# Antibody variants against a type II restriction endonuclease

The target, a type II restriction endonuclease from Enterobacterales: MKAQNLKTACIKTLSKSELYDQREFNGVTALKNILGDENRVIETTFILRGSNVSCNASVTWYDARESHETRSEFRLYYESNPITELAVPGDNIVIGFDKKNIFTCILFKTNDEEHQGLIEQWTQIY

The starting Fv, with heavy (HC) and light (LC) chains each numbered sequentially: VH: QVQLVQSGAEVKKPGASVKVSCKASGYTFTDYDIHWVRQAPGQGLEWVGWIIFRINLTFYAQKFRGRVTMTRDTSISTAYMELSRLRSDDTAVYYCARAEDTASAFIIHYWGRGTLVTVSS VL: QAVLTQPPSVSGAPGQRVTISCTGSSSNIGAGNFVHWYQQLPGTAPKLLIYGNNNRPSGVPDRFSGSKSGTSASLAITGLQAEDEADYYCQSGDQSLNGAVFGGGTQLTVL

This is the structural model for those sequences.
Amino acid sequence: MKAQNLKTACIKTLSKSELYDQREFNGVTALKNILGDENRVIETTFILRGSNVSCNASVTWYDARESHETRSEFRLYYESNPITELAVPGDNIVIGFDKKNIFTCILFKTNDEEHQGLIEQWTQIY
Amino acid sequence: QVQLVQSGAEVKKPGASVKVSCKASGYTFTDYDIHWVRQAPGQGLEWVGWIIFRINLTFYAQKFRGRVTMTRDTSISTAYMELSRLRSDDTAVYYCARAEDTASAFIIHYWGRGTLVTVSS
Amino acid sequence: QAVLTQPPSVSGAPGQRVTISCTGSSSNIGAGNFVHWYQQLPGTAPKLLIYGNNNRPSGVPDRFSGSKSGTSASLAITGLQAEDEADYYCQSGDQSLNGAVFGGGTQLTVL
């Protein structure tokens, strides 16, 4: 990991559904460990690995079933931005808070030498 | 061109409710968030709340929680703000405003002309 | 009380430079949130002037500039012109609100 080291992070290979259909990631244990269990809107830094390209965008961590008395389903919704517009299915994304507590998303293109291959489920990394 | 057309001025008594409308045109209504901001006569801007339309999620400023509801009707591209249990210090111009088509939803670029709500007995 | 603190007024002569400060807290500007600035002419809605700390929308002259450091931000206006006489507001996101907070506004007078 170059430029910014994240404190606690997770990684996943992006799917068509996450990029094109809803622009959000389903909340699983790995994301909940990072983001918690309350609705939040977070200014987030997006970084394209292997370049000086970055941008800021809002993300929203929210319970999509908040009106349901016994069920919850957190999701991470992101606003459209120049970095995620470069993403295609098969790219990796690493998500976490950096050392300054800034929420950060790092895109690894499939041809980047740091790309970890297919990671079908959100996986904690150190 | 992005346009936000607000409903006309309202005069209300204390304890009543008001519902302000904001009809949008010139863009895809459900792709952008709407903020509501008020300004009392001779005073500054005060954020009331917003709705993130794509996920239908609302956040309200603490002083308005329990009295404000923000809704939408996508069939007519219209956002609404309803404020209940009105008090004299709710007298203000109420703006609807659309977030910018950039990466941050907190950038408030396109503003309606405002709706004056007067609360007097 | 406004959440972000601005001086209530500033003044300058034509051609001079003025600055308008905006001080926040650890829940907004100090949390890394961006600062935006709005100009409001009498009887009109606010107009976006600066976004993302230091970016200008199309049509805003380059004599307007912004900066941010720590929990504070600043709007600078150089080459002051009579048409710059207006109210100016800073605004940021706030993590405790999950929404926006505004400064109290600054009335700029051009002498």
């Amino acid at each position: 990991m170059k430029a910014q080291n994240l404190k606690t992070a997770c990684i996943k290979t992006l799917s068509k559904s996450e990029l094109y259909d809803q622009r959000e990631f389903n909340g699983v244990t790995a994301l909940k460990n990072i983001l918690g269990d309350e609705n939040r809107v977070i200014e987030t830094t997006f970084i394209l690995r292997g370049s000086n390209v970055s941008c800021n965008a809002s993300v929203t961590w929210y319970d999509a079933r908040e009106s349901h008395e016994t069920r919850s389903e957190f999701r991470l919704y992101y606003e459209s931005n120049p970095i995620t517009e470069l993403a295609v299915p098969g790219d990796n994304i690493v998500i976490g808070f950096d050392k300054k507590n800034i929420f950060t998303c790092i895109l690894f293109k499939t041809n980047d030498e740091e790309h970890q291959g297919l990671i079908e489920q959100w996986t904690q990394i150190y | 061109q992005v346009q936000l057309v607000q409903s006309g001025a309202e005069v209300k008594k204390p304890g009543a409710s008001v519902k302000v409308s904001c009809k949008a045109s010139g863009y895809t209504f459900t792709d952008y968030d709407i903020h509501w901001v008020r300004q009392a006569p001779g005073q500054g801007l005060e954020w009331v709340g917003w709705i993130i339309f794509r996920i239908n999620l609302t956040f309200y400023a603490q002083k308005f929680r329990g009295r404000v509801t923000m809704t939408r009707d996508t069939s007519i591209s219209t956002a609404y703000m309803e404020l209940s249990r009105l008090r004299s210090d709710d007298t203000a111009v109420y703006y609807c405003a659309r977030a910018e088509d950039t990466a941050s939803a907190f950038i408030i670029h396109y503003w309606g002309r405002g709706t004056l709500v007067t609360v007097s007995s | 009380q406004a959440v972000l603190t601005q001086p209530p007024s500033v003044s300058g002569a034509p051609g001079q430079r003025v600055t308008i400060s905006c001080t926040g807290s650890s829940s907004n500007i100090g949390a890394g949130n961006f600062v935006h600035w709005y100009q409001q002419l009498p009887g009109t809605a606010p107009k976006l002037l600066i976004y993302g700390n230091n970016n200008r929308p199309s049509g805003v002259p380059d004599r307007f500039s912004g900066s941010k450091s720590g929990t504070s931000a600043s709007l600078a206006i150089t080459g002051l012109q009579a048409e710059d006489e207006a109210d100016y507001y800073c605004q940021s996101g706030d993590q405790s609100l999950n929404g926006a907070v505004f400064g109290g506004g600054t009335q700029l007078t051009v002498l």

All structures here are predicted, and every binding outcome is computed from them rather than measured.

## The heavy-chain loops

Does HC Arg54Tyr/Ala103Asn make a better predicted binder than the starting design? HC Arg54 lies against target Tyr77 and the like-charged Arg23, while HC Ala103 touches target Ala57 and shares a backbone hydrogen bond with Ser58.

No, it is predicted to bind far worse, so the start remains the working design. The variant has no reliable pose, and neither mutation can be singled out.

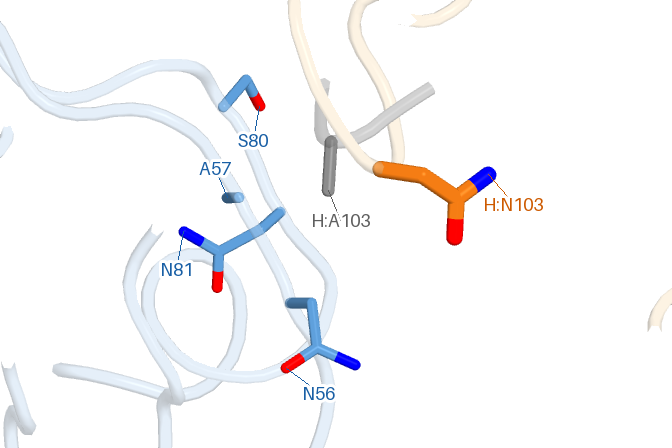
HC Ala103Asn, with the old side chain gray, the new one orange, and target Asn56, Ala57, Ser80 and Asn81 blue. Throughout, dashed lines are the polar contacts of just the one model drawn; a bond that most other predictions lack is treated as absent in the text.

Is it true that modelled binding strengthens with HC Asp33Arg, which replaces a CDR-H1 acid lying near the target's negative Glu79?

No, predicted binding gets weaker. Reversing the charge looks attractive, but the pose is too uncertain to show a salt bridge. Arginine may be too long for this spot.

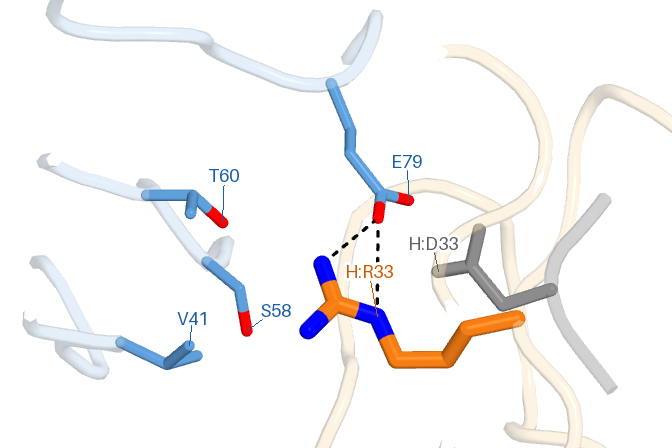
HC Asp33Arg with target Val41, Ser58, Thr60 and Glu79.

Should HC Arg54Ile/Phe106Asp be considered a downgrade? HC Arg54 meets target Arg23 and Tyr77, and HC Phe106 rests on the target strand carrying Val41 and Glu43.

Yes, a large predicted downgrade, with no dependable pose. Aspartate would remove nonpolar cover from target Val41 and bring negative charge toward Glu43, though losing the arginine may also matter.

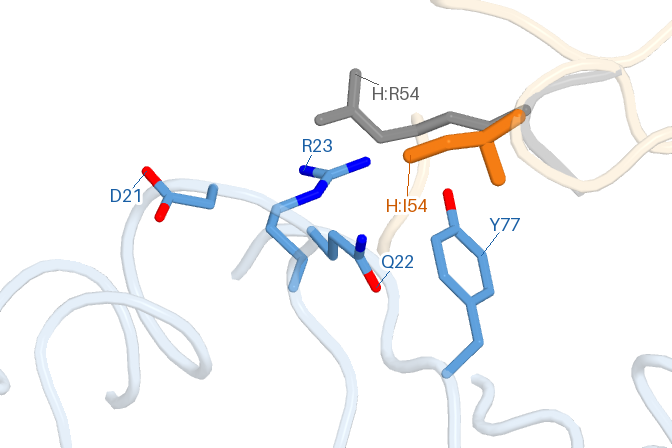
HC Arg54Ile, laid onto the earlier design's pose, with target Asp21, Gln22, Arg23 and Tyr77.

## Where CDR-H3 and the light chain meet the target strands

How would computed binding shift with HC Ser104Asn/LC Gly93Leu? The serine hydrogen-bonds to target Glu43, while the glycine, in CDR-L3, makes no lasting contact.

It is predicted to strengthen, and this variant becomes the working design. LC Leu93 lies against target Glu43, while HC Asn104 only grazes Ser58. HC Ile52, Thr102 and Ala103 gain contacts with target Tyr77, Ser80 and Asn81 respectively, as HC Ile55 leaves Thr60 and HC Phe106 leaves Glu43. Leucine may fill an empty space, but the two mutations cannot be separated.

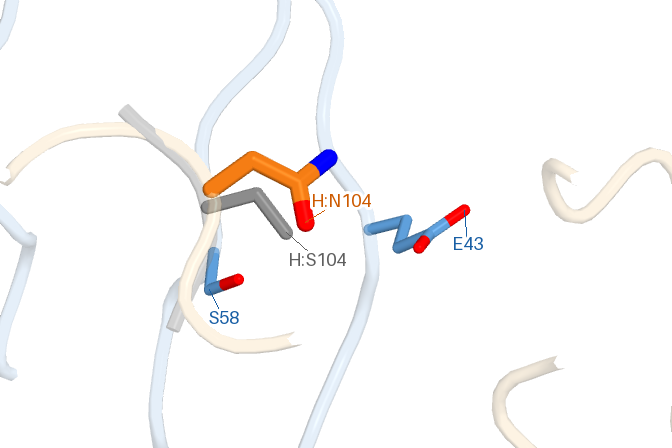
HC Ser104Asn with target Glu43 and Ser58.

Would you agree that HC Ala103His/LC Asn98Leu is predicted to bind more tightly than the working design? The alanine touches target Ala57 and Asn81. The asparagine lies along target Arg40 and hydrogen-bonds to the backbone of Asn39 and Val41.

No, modelled binding is far worse. HC His103 adds contact with target Pro82 but loses a backbone bond to Ser80. LC Leu98 touches target Asn39 and Arg40, yet its side chain cannot form hydrogen bonds. The added packing probably fails to repay the lost polar bonds.

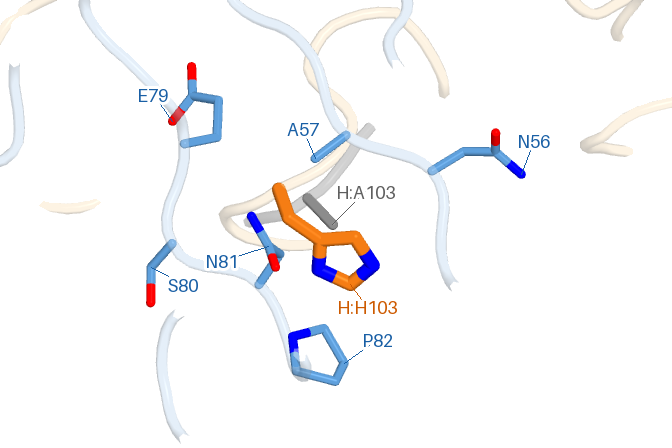
HC Ala103His with target Ala57, Ser80, Asn81 and Pro82.

True or false: LC Phe34Lys/Asn98Thr strengthens predicted binding? LC Phe34 leans on target Asn56 and bonds to Glu43 through its own backbone, while LC Asn98 holds the target backbone at Asn39 and Val41.

False, computed binding is much weaker, and no trustworthy pose emerges. Threonine may be too short to make asparagine's bonds, although the lysine could share the blame.

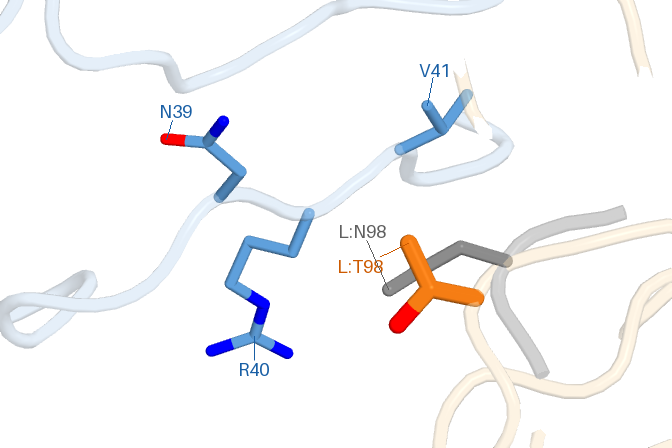
LC Asn98Thr with target Asn39, Arg40 and Val41.

Is HC Ala103Gln/LC Asn33Lys a step down? The alanine sits against target Ala57 and Asn81, and the CDR-L1 asparagine against Glu43.

Yes, the prediction falls steeply. With the pose unresolved, there is no evidence that lysine pairs with target Glu43. Glutamine may crowd a site that suits alanine's methyl group.

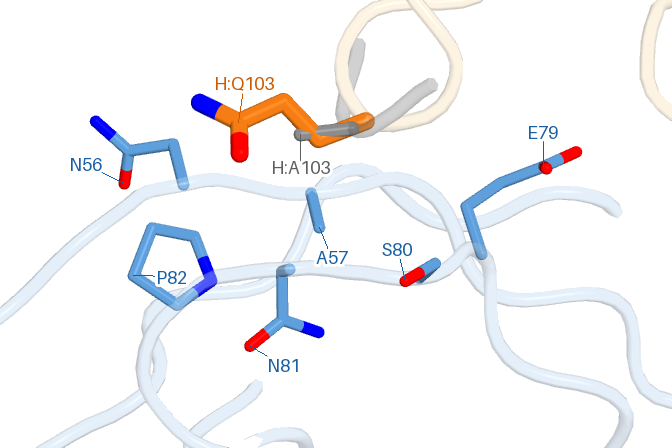
HC Ala103Gln with target Ala57, Ser80, Asn81 and Pro82.

What happens to modelled binding with LC Phe34Arg alone, which replaces the ring resting on target Asn56?

It is expected to stay about the same, and the mutation is not kept. Arginine preserves the contact with target Asn56 and the backbone bond to Glu43. It adds packing and a salt bridge with Glu43, while LC Asn33 loses touch with that residue. The cost of taking charges out of water may cancel the gain.

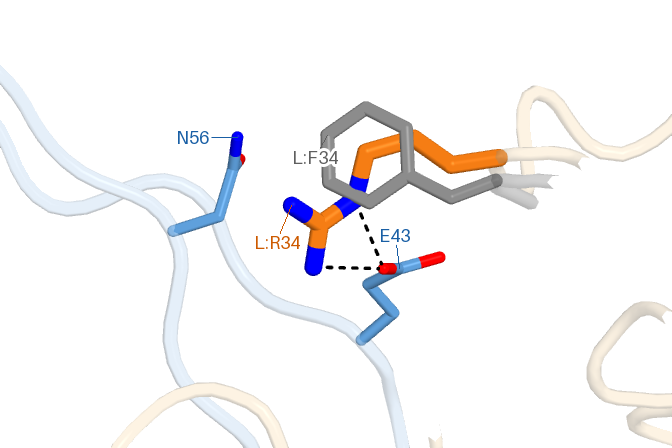
LC Phe34Arg with target Glu43 and Asn56.

Does HC Ala103Leu give a better predicted binder? Besides touching target Ala57 and Asn81, the alanine bonds backbone to backbone with Ser58 and Ser80.

No, it is predicted to bind worse. A backbone bond to target Ala57 replaces those contacts. HC Thr102 also loses its bond to target Ser80, although HC Asn104 gains one to Glu43. This lone mutation suggests that bulk here displaces the loop from its backbone pairing.

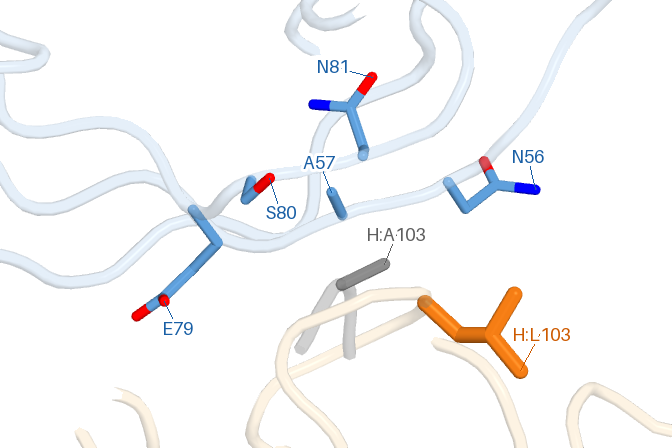
HC Ala103Leu with target Asn56, Ala57, Ser80 and Asn81.

Is it true that HC Asp33Val/LC Asn33Tyr tightens computed binding? The aspartate is close to target Glu79, and the asparagine touches Glu43.

No, predicted binding is far weaker, and the variant cannot be placed reliably. Removing a like charge again brings no visible benefit. The aspartate may support the shape of the loops, or the tyrosine may be too large.

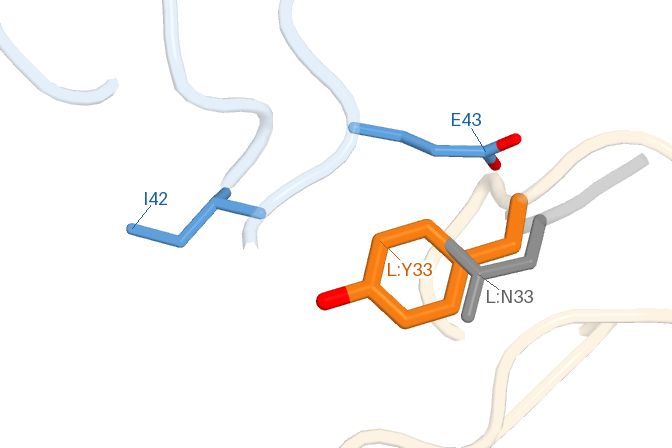
LC Asn33Tyr with target Ile42 and Glu43.

## In and around CDR-H2

How would modelled binding respond to HC Phe53Val, at a position with no consistent target contact?

It is predicted to strengthen, and the mutation joins the working design. Valine makes no consistent contact either, but LC Leu93 and LC Asn98 now both touch target Val41. Local contacts do not explain the gain; the smaller residue may let the antibody settle differently.

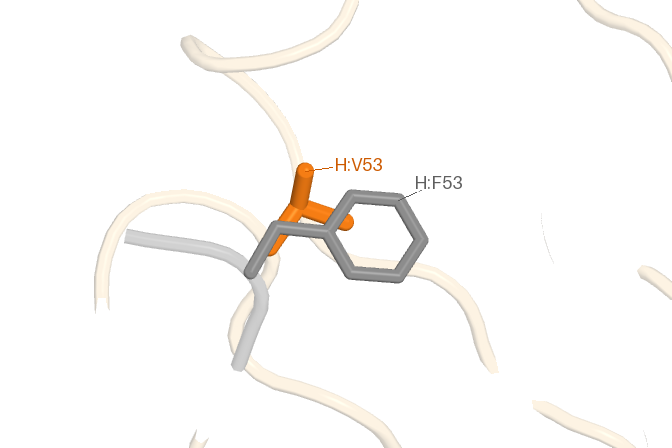
HC Phe53Val, with no target residue near enough to draw.

Would you agree that HC Arg54Lys/Phe106Ser improves on the working design? The arginine touches target Arg23 and Tyr77, and the phenylalanine covers Val41.

No, computed binding is far worse. Lysine keeps target Tyr77 and stays near the positive Arg23 without packing against it, while serine only brushes Glu43. HC Ala103 loses target Ala57, and LC Leu93 loses Val41 and Ile42. Reduced nonpolar packing is a likely cause, and either mutation could contribute.

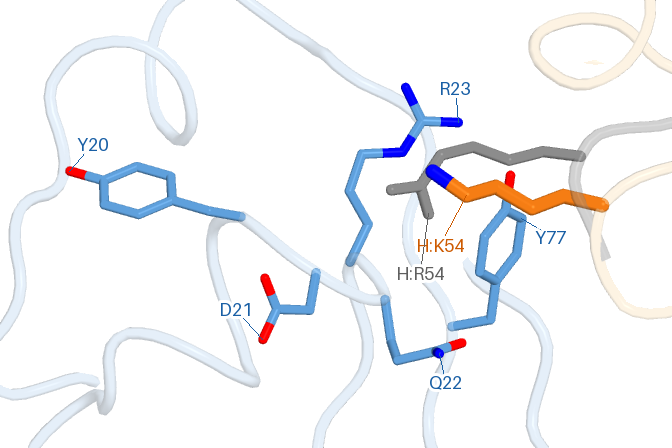
HC Arg54Lys with target Tyr20, Asp21, Arg23 and Tyr77.

## The CDR-H3 tip and neighbouring loops

Should HC Ala103Gly/LC Phe34His count as a downgrade? The alanine contacts target Ala57 and Asn81, and the phenylalanine contacts Asn56.

No, it is a predicted upgrade, and both mutations are carried forward. Glycine gives up alanine's packing but keeps the backbone bond to target Ser58, and histidine retains the contacts with Asn56 and Glu43. HC Ala105 gains target Glu79, while HC Thr102 loses its bond to Ser80. Glycine may ease the loop's fit, or histidine may better suit its polar neighbours.

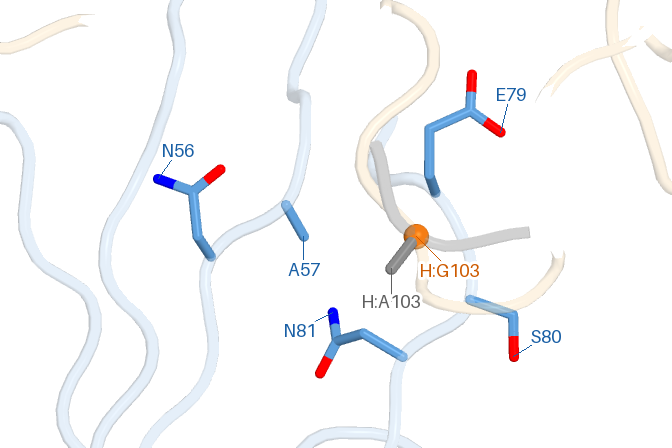
HC Ala103Gly with target Asn56, Ala57, Glu79 and Asn81.

True or false: HC Ala105Leu strengthens predicted binding? This alanine touches target Glu79, and its backbone hydrogen-bonds to Ser58.

False, modelled binding weakens sharply. Leucine keeps both interactions and adds packing against target Ser58, so the contacts do not account for the drop. A large nonpolar group may crowd this polar patch or shield Glu79 from water.

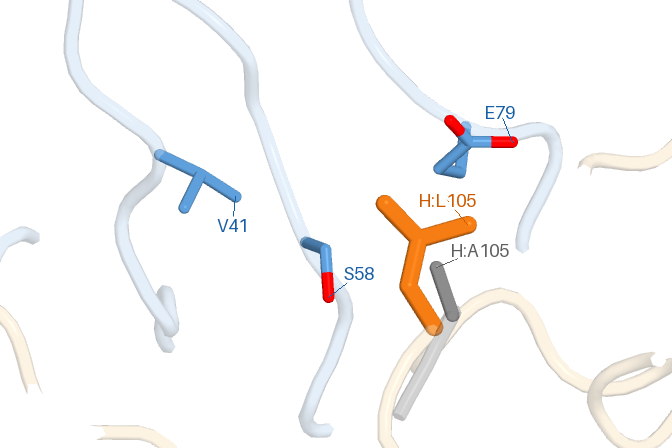
HC Ala105Leu with target Val41, Ser58 and Glu79.

Is HC Ile55Leu/Gly103Ser a step backward? The isoleucine lies against target Tyr62 and Tyr77, and the glycine pairs with the backbone of Ser58.

Yes, predicted binding is worse. Leucine keeps both tyrosines, and serine adds packing with target Ala57 and Asn81 plus a backbone bond to Ser80. HC Arg54, however, stops packing against target Arg23. Altered branching at HC position 55 or reduced flexibility at 103 may outweigh the new contacts.

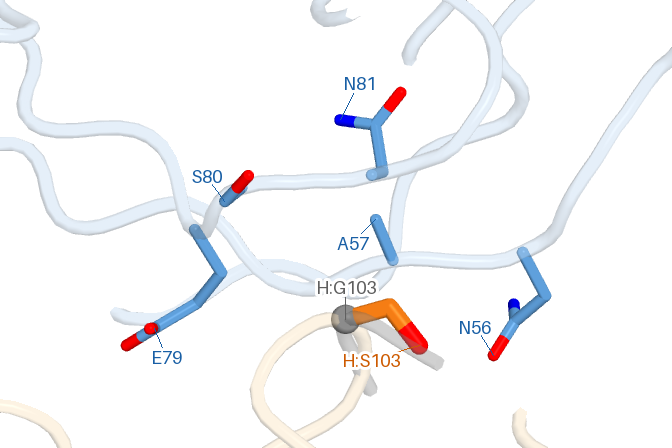
HC Gly103Ser with target Ala57, Ser80 and Asn81.

How would computed binding shift with HC Asn104Thr/LC His34Phe? In the working design, the asparagine hydrogen-bonds to target Glu43 and Asn56, both of which the histidine also contacts.

It is expected to weaken, so the working design stands. Threonine trades those bonds for one to the backbone of target Asn56, while phenylalanine reproduces histidine's contacts. That points toward the lost asparagine bonds, though neither mutation is tested alone.

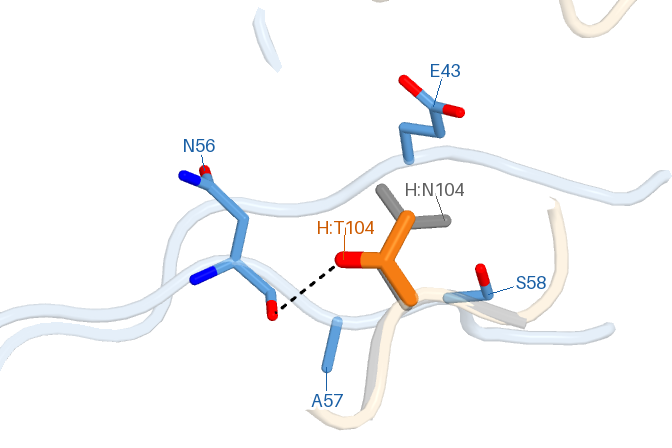
HC Asn104Thr with target Glu43, Asn56, Ala57 and Ser58.

## The whole interface

The best design combines HC Phe53Val/Ala103Gly/Ser104Asn with LC Phe34His/Gly93Leu and is predicted to bind far better than the start, in a confidently modelled pose.

Its sequence: VH: QVQLVQSGAEVKKPGASVKVSCKASGYTFTDYDIHWVRQAPGQGLEWVGWIIVRINLTFYAQKFRGRVTMTRDTSISTAYMELSRLRSDDTAVYYCARAEDTGNAFIIHYWGRGTLVTVSS VL: QAVLTQPPSVSGAPGQRVTISCTGSSSNIGAGNHVHWYQQLPGTAPKLLIYGNNNRPSGVPDRFSGSKSGTSASLAITGLQAEDEADYYCQSLDQSLNGAVFGGGTQLTVL

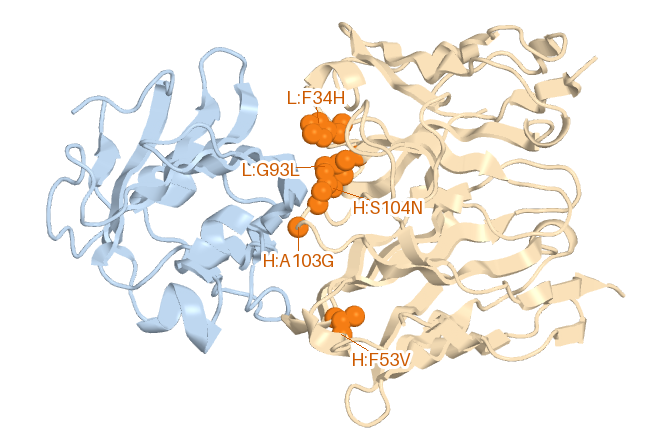
The final complex, with the target pale blue, the binder pale orange and side chains that differ from the start as orange spheres.

What does this target want from a binder?

The predictions favor a compact CDR-H3 tip, with glycine at HC 103 and alanine at HC 105 bonding through their backbones to target Ser58. They favor asparagine at HC 104 for target Glu43 and Asn56, and at LC 98 for the backbone of Asn39 and Val41. LC 34 accepts histidine, phenylalanine or arginine, with histidine in the best design.

Around these polar contacts, the favored design uses nonpolar packing. HC Trp50, HC Phe106 and LC Leu93 cover target Val41, while HC Ile52, Ile55, Leu57 and Phe59 spread over target Thr60, Tyr62 and Tyr77, joined at Tyr77 by HC Arg54. Valine is preferred to phenylalanine at HC 53, away from direct contact.

Single mutations argue against leucine at HC 103 or 105 and arginine at HC 33. Paired mutations argue, less directly, against replacing HC Arg54, HC Asn104, HC Phe106 or LC Asn98. An extra contact or a complementary charge is not by itself enough to improve predicted binding.